# Nanobody variants against the transcriptional regulator PdhR

Target, PdhR from a Rhodospirillaceae bacterium: MTETAESKQSAVDPFRQVERATISDTIVAQIRELVTNGTLKPGDRLPSERDLCKRFAVGRTSVREALKPLITMGLLEGRIGSGTYVAAETGQFRKPLEWGLLGDLSGQDDLVEARHMLETNAAYWAALRAEPDNLTAIETTVQGMAESLRQPEHFQEFDANFHFEIARATQNKILFRLINVIRGQIQTWIGERLTLSSDRTEALAEISLNQHREVLAAIISGDGDAARDAMDRHIQTATRDLRGIAK

Starting nanobody: EVQLVESGGRLVRTGGSLRLSCAASGFTSGIALSGWFRQAPGKEREVVAAINIGYGRTWHADSVKGRFTISRDNAKNTVYLQMNSLKPEDTAVYYCAAIVLDPATYKLYYYWGQGTQVTVSS

Predicted starting complex, target first:
């Protein structure tokens, strides 16, 4: 909006000014990390500004300065009279990226292709880069799916977390964020179709679970190509199921 | 029946080197990952390094990068930790671990050795 922020750079001297991050920059980084690593989930309410001042041991100005860019970026949502919330999964967190990536998309085919490119390669890189804690997190989501074969909403939640944890296991923060945006759109599409075509068969959930298990096994083996191929098969099957349900 | 046996822990001086060994036996299916963990007195056990047995990919904690190297000899079912430039803060009991994916249940199982003491004197 105002060019003042862009043109007010203090680059008069070439570069070695004291570069201690401001207190508000530190707060921004901390909150951003909690949201992007999933510790703070969409819809969660943040502590009040007064509580944040106490927790960070800083003044009100620093907290307010940190919250502004987080709200502008779409990670947080301020609700008048009600507090500050982590942006909803379908709304606030994804808006800036969606406008740049998904603005003119008229069909689901582009979204499916983008998902395919990102998630198959995320599986590849997860197989090469996952740390022991990443492997445990992925395995936990698969066990949750196995326990939810008759509970579609729980199964879908563990499915979303499965892909989330694979993206985290790539150790690439940008890939992780891109997949989350794409997954948000896919989850919306899935939710709409599940409501319209009530497929509740345990058999379909079992097929999906087995595909997730194949991906997990490939990632644990460290075979990037096998992980990519397993994810590819999973996404192609999921895409066919969604298209077969849709009218 | 399944066993992981660590060896090589001892007292060394600061700046010294030490090589730990972990021999695996009794495993019927392949171990997917092996690693070294350590636990200093009064602290939680932490991962130090890990290696994928099939493809040989390695991971090292930031605190030991450039000083410690994990490696394997699959013919001997043995995993090694080469420890160089040792510091007093490296003093801990070092545990070997193996991670197996159960092909029937797809659960991860961790198997642990009994530990070997490494002490780094100043």
């Amino acid at each position: 909006m105002t060019e003042t922020a862009e043109s007010k750079q203090s680059a008069v001297d070439p570069f070695r000014q004291v570069e201690r991050a401001t207190i508000s920059d530190t707060i921004v980084a901390q909150i951003r990390e909690l949201v992007t690593n999933g510790t703070l989930k969409p819809g969660d309410r943040l502590p009040s500004e007064r509580d944040l001042c106490k927790r960070f041991a800083v003044g009100r100005t620093s907290v307010r300065e940190a919250l502004k860019p987080l709200i502008t970026m779409g990670l947080l949502e301020g609700r008048i009279g009600s507090g500050t919330y982590v942006a909803a999964e379908t709304g606030q967190f994804r808006k800036p990226l969606e406008w740049g990536l998904l603005g003119d998309l008229s069909g689901q085919d582009d979204l499916v292709e983008a998902r395919h490119m990102l998630e198959t390669n995320a599986a590849y890189w997860a197989a090469l880069r996952a740390e022991p804690d990443n492997l445990t997190a992925i395995e936990t989501t698969v066990q949750g799916m196995a326990e939810s074969l008759r509970q579609p909403e729980h199964f879908q939640e563990f499915d979303a977390n499965f892909h989330f944890e694979i993206a985290r296991a790539t150790q690439n923060k940008i890939l992780f964020r891109l997949i989350n945006v794409i997954r948000g759109q896919i989850q919306t599409w899935i939710g709409e179709r599940l409501t319209l075509s009530s497929d509740r068969t345990e058999a379909l959930a079992e097929i999906s679970l087995n595909q997730h298990r194949e991906v997990l096994a490939a990632i644990i083996s460290g075979d990037g190509d096998a992980a990519r191929d397993a994810m590819d098969r999973h996404i192609q099957t999921a895409t066919r199921d969604l298209r077969g349900i849709a009218k | 029946e399944v066993q992981l046996v660590e060896s090589g822990g001892r007292l060394v001086r600061t700046g010294g080197s030490l090589r730990l060994s972990c021999a695996a036996s009794g495993f019927t299916s392949g171990i997917a990952l092996s690693g070294w963990f350590r636990q200093a007195p009064g602290k939680e056990r932490e991962v130090v390094a890990a290696i994928n047995i099939g493809y040989g990919r390695t991971w090292h904690a930031d605190s030991v990068k450039g000083r410690f190297t994990i490696s394997r000899d699959n013919a001997k079912n043995t995993v090694y930790l080469q420890m160089n430039s040792l510091k007093p803060e490296d003093t801990a009991v070092y545990y070997c671990a193996a991670i197996v994916l159960d092909p029937a249940t797809y659960k991860l199982y961790y198997y642990w050795g009994q530990g070997t003491q490494v002490t780094v004197s100043s």

Residues were numbered sequentially along each chain, without an antibody scheme. All structures and binding effects were computed and would need experiments to confirm them.

The site was a mostly helical surface, formed mainly by target residues 127–143 and 213–223. Binder Leu33, Leu101 and Leu108 covered a hydrophobic patch comprising target Leu135, Ala217 and Ile220, while the CDR3 backbone hydrogen-bonded to target Gln143. From CDR2, Asn52 and Arg57 bonded to the target backbone, Tyr55 to target Asp223, and Trp59 to target Glu131.

## Arg57Leu and Tyr106Pro

With Arg57Leu and Tyr106Pro, predicted affinity fell sharply from that of the start. No reliable pose emerged. Binder Arg57 had hydrogen-bonded to the backbone of target Leu128, which a leucine side chain cannot do. Binder Tyr106 had rested on target Arg213 and bonded through its backbone to target Gln143, an arrangement that proline might have distorted.

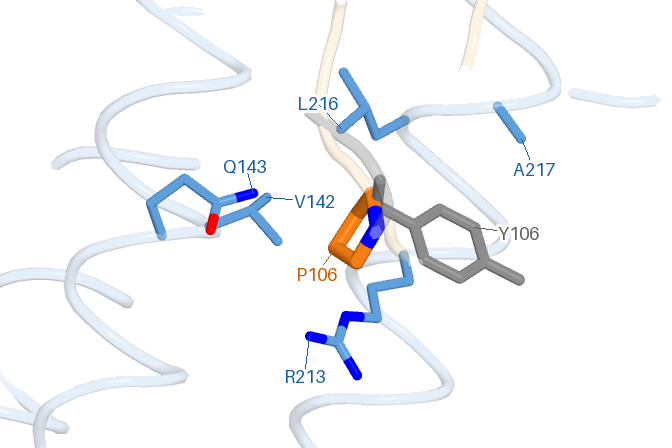
Tyr106Pro laid onto the starting pose, with the old side chain gray, the new one orange, and target residues including Gln143 and Arg213 blue. Dashes in these pictures mark polar contacts in a single prediction; the text follows the consensus of the predictions, so the two can differ.

## Asn52Ile and Tyr106Leu

Asn52Ile with Tyr106Leu was predicted to be strongly deleterious. The variant could not be placed with confidence. Isoleucine lacks the amide through which binder Asn52 had bonded to the backbone of target Ile220 and Ser221, and leucine offers no aromatic face to target Arg213. Either loss could have mattered.

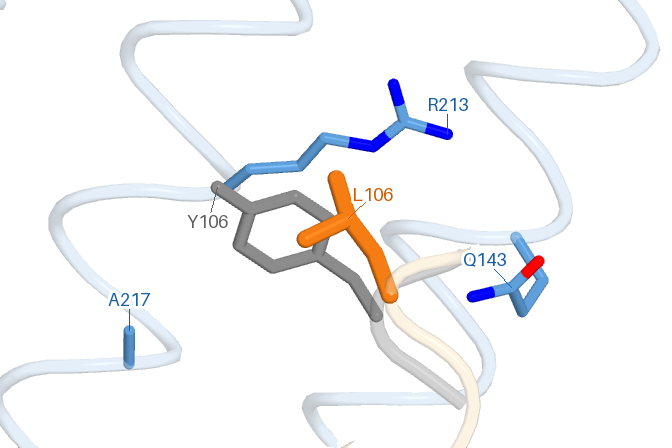
Tyr106Leu laid onto the starting pose, beside target Gln143, Arg213 and Ala217.

## Pro103Arg and Lys107Arg

Pro103Arg and Lys107Arg together were predicted to improve binding, and this variant became the running best. Like the lysine before it, binder Arg107 lay against target Gln143, but it added a salt bridge to target Glu147. Binder Pro103 had made no consistent contact, and arginine there only grazed target Ala217. The backbone of binder Leu108 also gained a hydrogen bond to target Glu139. These polar contacts may have helped, though neither replacement was tested alone.

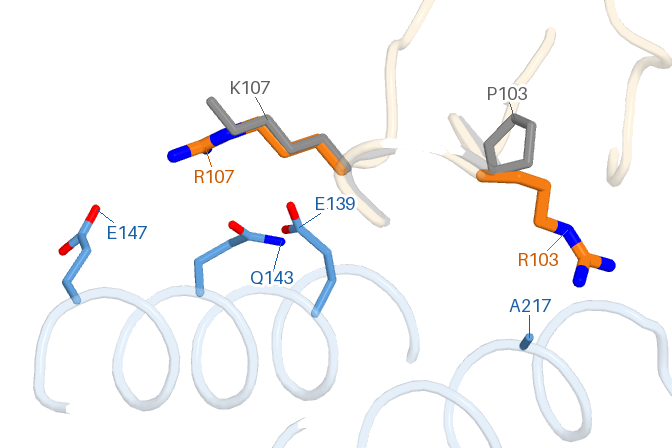
Lys107Arg and Pro103Arg with target Glu139, Gln143, Glu147 and Ala217.

## Tyr55Gly and Arg107Lys

Tyr55Gly with Arg107Lys raised predicted affinity, and both were carried forward alongside Arg103. The local contacts did not explain this. Binder Lys107 gave up the salt bridge, and Gly55 lost the tyrosine's contacts with target Gly222 and Asp223, merely brushing target Leu128.

The nanobody shifted, however. Its Ala32 settled against target Ile220 with a backbone-to-backbone hydrogen bond. Its Asn52 moved from the backbone of target Ile220 and Ser221 to that of Ala127, Leu128 and Ala130, and its Arg57 formed a salt bridge with target Glu131. The new seating may have outweighed the losses.

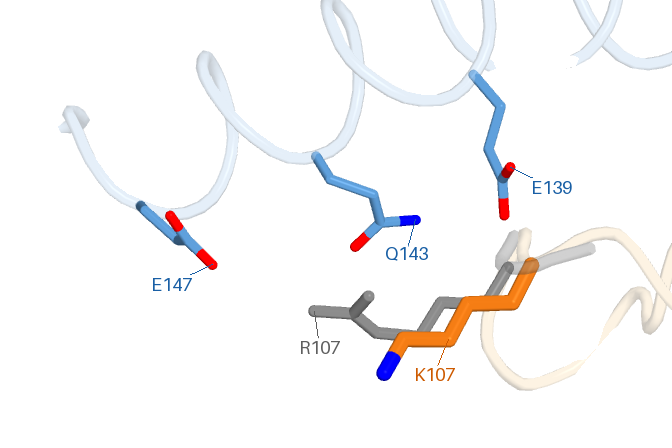
Arg107Lys with target Glu139, Gln143 and Glu147.

## Tyr106Phe and Leu108Phe

The variant carrying Tyr106Phe and Leu108Phe was expected to be a much weaker binder than the running best. It adopted a different pose. Binder residue 106 traded its backbone bond to target Gln143 for one to target Arg213. Binder Leu108 had spanned target Leu135, Glu139 and Ile220, whereas Phe108 lay only along the target helix from Arg213 to Ile220. The larger ring may have fitted poorly between the two sides of the site.

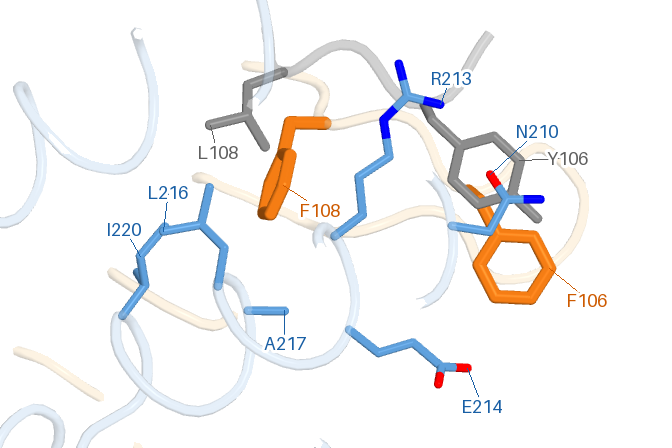
Leu108Phe and Tyr106Phe near target Asn210, Arg213, Glu214 and Ile220, with the old binder laid onto the new pose.

## Arg57Leu and Ile99Tyr

Combining Arg57Leu with Ile99Tyr was predicted to impair binding severely. The modelling found no dependable pose. Leucine could not keep the salt bridge between binder Arg57 and target Glu131. Binder Ile99 had nestled against target Pro132 and Leu135, where a bulkier, more polar tyrosine may have been hard to accommodate.

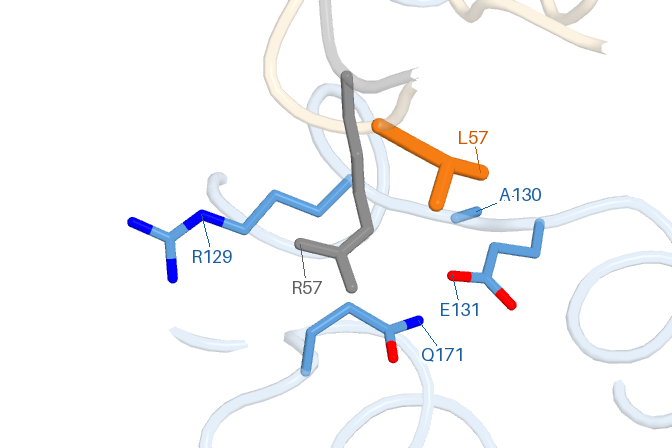
Arg57Leu laid onto the earlier pose, near target Arg129, Glu131 and Gln171.

## Gly30Ser and Leu33Tyr

Gly30Ser and Leu33Tyr, both in CDR1, lowered predicted affinity substantially. Serine lost the glycine's faint contact with target Ile220 and Ser221. Binder Tyr33 kept the leucine's packing against target Pro132 and Leu135 and added a hydrogen bond to the backbone of target Ala130. That bond may have come at a price, since binder Ala32 lost its bond to target Ile220 and binder Asn52 lost those to target Ala127 and Leu128.

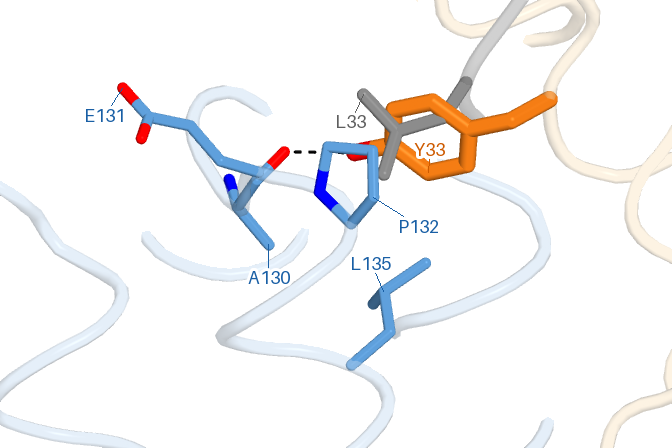
Leu33Tyr with target Ala130, Glu131, Pro132 and Leu135.

## Leu33Tyr and Leu101Asn

Paired with Leu101Asn, Leu33Tyr was predicted to be highly deleterious. The binding geometry remained uncertain. Binder Leu101 had covered target Leu216, Ala217 and Ile220, whose side chains offer an amide no hydrogen-bonding partner. Asparagine probably suited that surface poorly, although the tyrosine could also have been responsible.

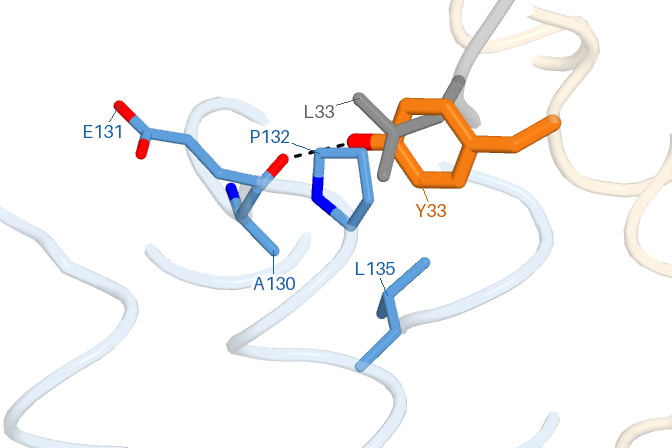
Leu33Tyr beside the target stretch Ala130–Pro132 and Leu135.

## Lys107His and Leu108Gln

A far weaker binder was expected from Lys107His with Leu108Gln. No convincing complex was obtained. Glutamine put a polar group where binder Leu108 had met the hydrocarbon of target Leu135 and Ile220. Histidine, shorter and stiffer than lysine, may also have failed to reach target Gln143.

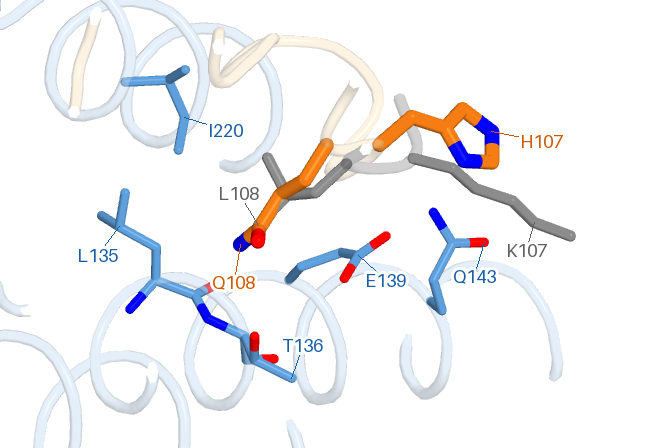
Leu108Gln and Lys107His laid onto the earlier pose, near target Leu135, Glu139, Gln143 and Ile220.

## Lys107Arg and Leu108Arg

When Lys107Arg accompanied Leu108Arg, predicted affinity fell steeply. This variant also lacked a trustworthy pose. Binder Arg107 had been part of an earlier running best, so Leu108Arg was the likelier cause. Despite the nearby target Glu139, burying a charge against target Leu135 and Ile220 was probably costly.

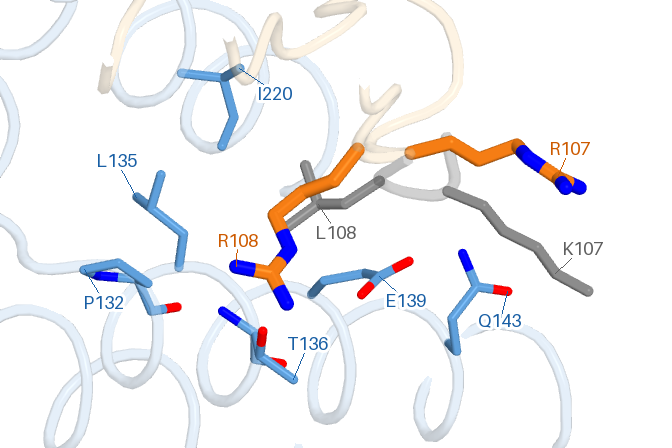
Leu108Arg and Lys107Arg laid onto the earlier pose, near target Leu135, Glu139, Gln143 and Ile220.

## Asn52Asp and Ile99Phe

The replacements Asn52Asp and Ile99Phe were predicted to impair binding greatly. With the pose unresolved, only the old contacts offered clues. Binder Asn52 had bonded to the backbone of target Ala127, Leu128 and Ala130, and a charged aspartate cannot donate hydrogen bonds to carbonyls. Phenylalanine, like tyrosine at binder position 99, may have crowded target Pro132 and Leu135.

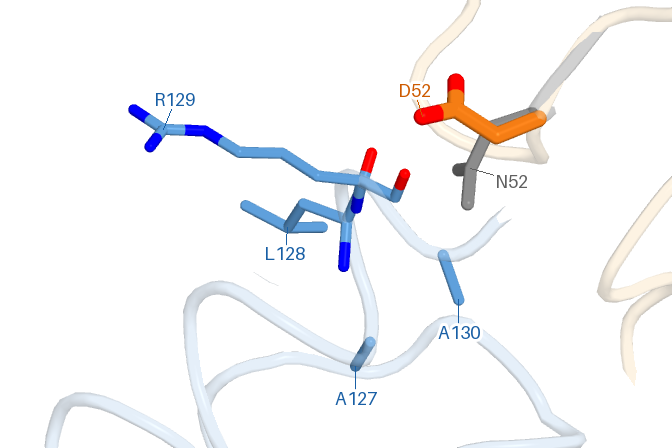
Asn52Asp laid onto the earlier pose, beside target Ala127, Leu128, Arg129 and Ala130.

## Leu33Tyr and Arg57Thr

Leu33Tyr plus Arg57Thr brought a large fall in predicted affinity. In a shifted pose, binder Tyr33 again bonded to the backbone of target Ala130, and binder Ala32 again lost its bond to target Ile220. Binder Thr57 reached the backbone of target Leu128 but lacked the arginine's salt bridge, while binder Asn52 lost contact with that leucine. Every Tyr33 variant had fared badly, which suggested a mismatch without isolating it.

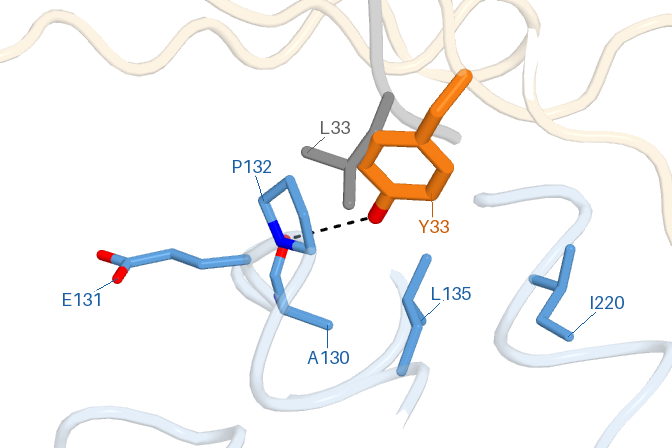
Leu33Tyr with target Ala130, Pro132, Leu135 and Ile220.

## Leu33Trp and Gly55Tyr

Leu33Trp with Gly55Tyr was predicted to be beneficial, and the pair entered the running best. Binder Trp33 kept the leucine's contact with target Leu135 and hydrogen-bonded to the backbone of target Ile220, linking both sides of the site. The restored binder Tyr55 lay across target Ser221, Gly222 and Asp223 and bonded to the aspartate.

As the pose shifted, binder Ala32 left target Ile220, while binder Asn52 and Arg57 regained bonds to the backbone of target Ser221 and Leu128, respectively. Size alone thus seemed an unlikely explanation for the Tyr33 results. The placement of the hydrogen-bonding group may have mattered more, although the effect of Trp33 could not be separated from that of Tyr55.

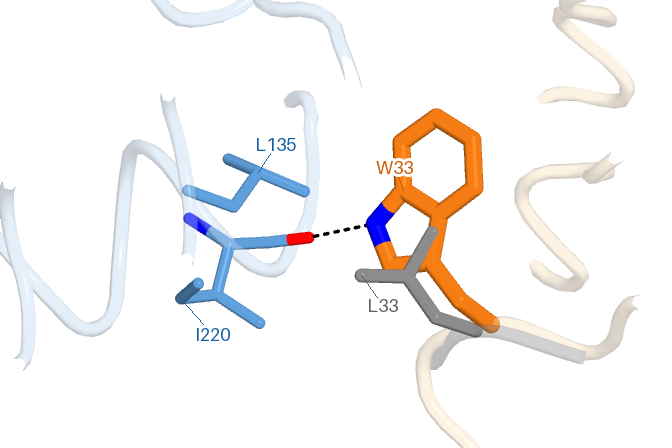
Leu33Trp with target Leu135 and Ile220, with the old binder laid onto the new pose.

## Tyr55His and Leu108Lys

With Tyr55His and Leu108Lys, the nanobody was expected to be a much weaker binder. The pose moved, and binder His55 bonded to the backbone of target Ala127 in place of the tyrosine's bond to target Asp223. Binder Lys108 formed a salt bridge with target Glu139 but lost the backbone bond to it and the packing against target Ile220. The charge pair apparently did not repay these losses, and the running best was kept.

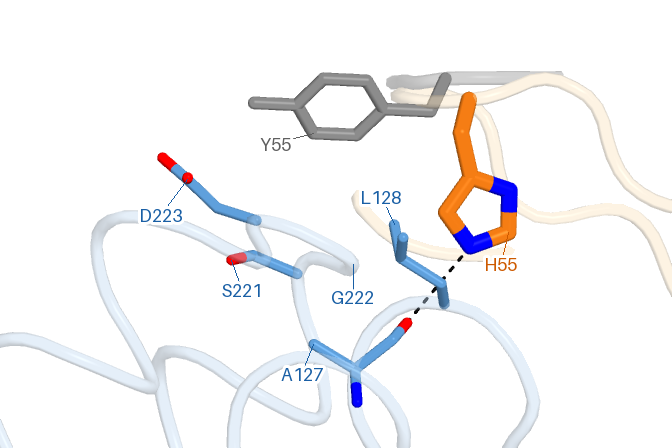
Tyr55His with target Ala127, Leu128, Gly222 and Asp223.

## The overall best and what the predictions favored

The Leu33Trp and Gly55Tyr variant was the overall best. It differed from the start only by Leu33Trp and Pro103Arg, yet its predicted affinity was far higher. Its interface was modelled with moderate confidence.

Final nanobody: EVQLVESGGRLVRTGGSLRLSCAASGFTSGIAWSGWFRQAPGKEREVVAAINIGYGRTWHADSVKGRFTISRDNAKNTVYLQMNSLKPEDTAVYYCAAIVLDRATYKLYYYWGQGTQVTVSS

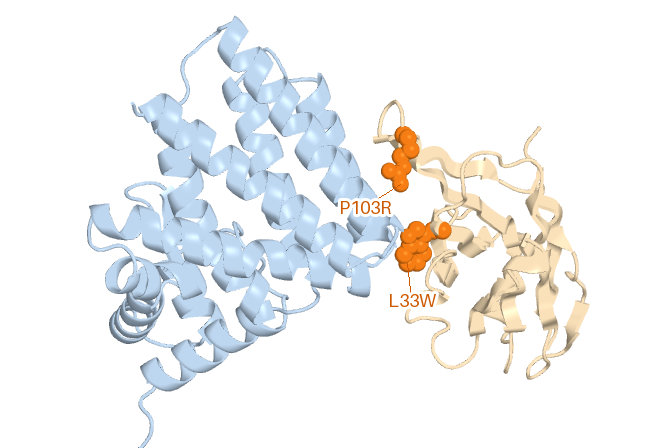
The final complex, with the target pale blue, the binder pale orange, and the Leu33Trp and Pro103Arg side chains as orange spheres.

The predictions favored hydrophobic cover for target Leu135, Ala217 and Ile220, supplied by binder Trp33, Leu101 and Leu108. Around it, they favored hydrogen-bond donors facing the target backbone, binder Asn52 and Arg57, and a CDR3 backbone bonded to target Gln143 and Glu139, with binder Tyr106 against target Arg213. Binder position 55 seemed to depend on context, with tyrosine accompanying Trp33. Lysine or arginine served at binder position 107, while Arg103 made little contact.

The predictions argued against polar, charged or bulkier residues at binder position 108, tyrosine at 33, aromatics at 99, asparagine at 101, and giving up Asn52, Arg57 or Tyr106. Because replacements came in pairs, each preference remained an inference.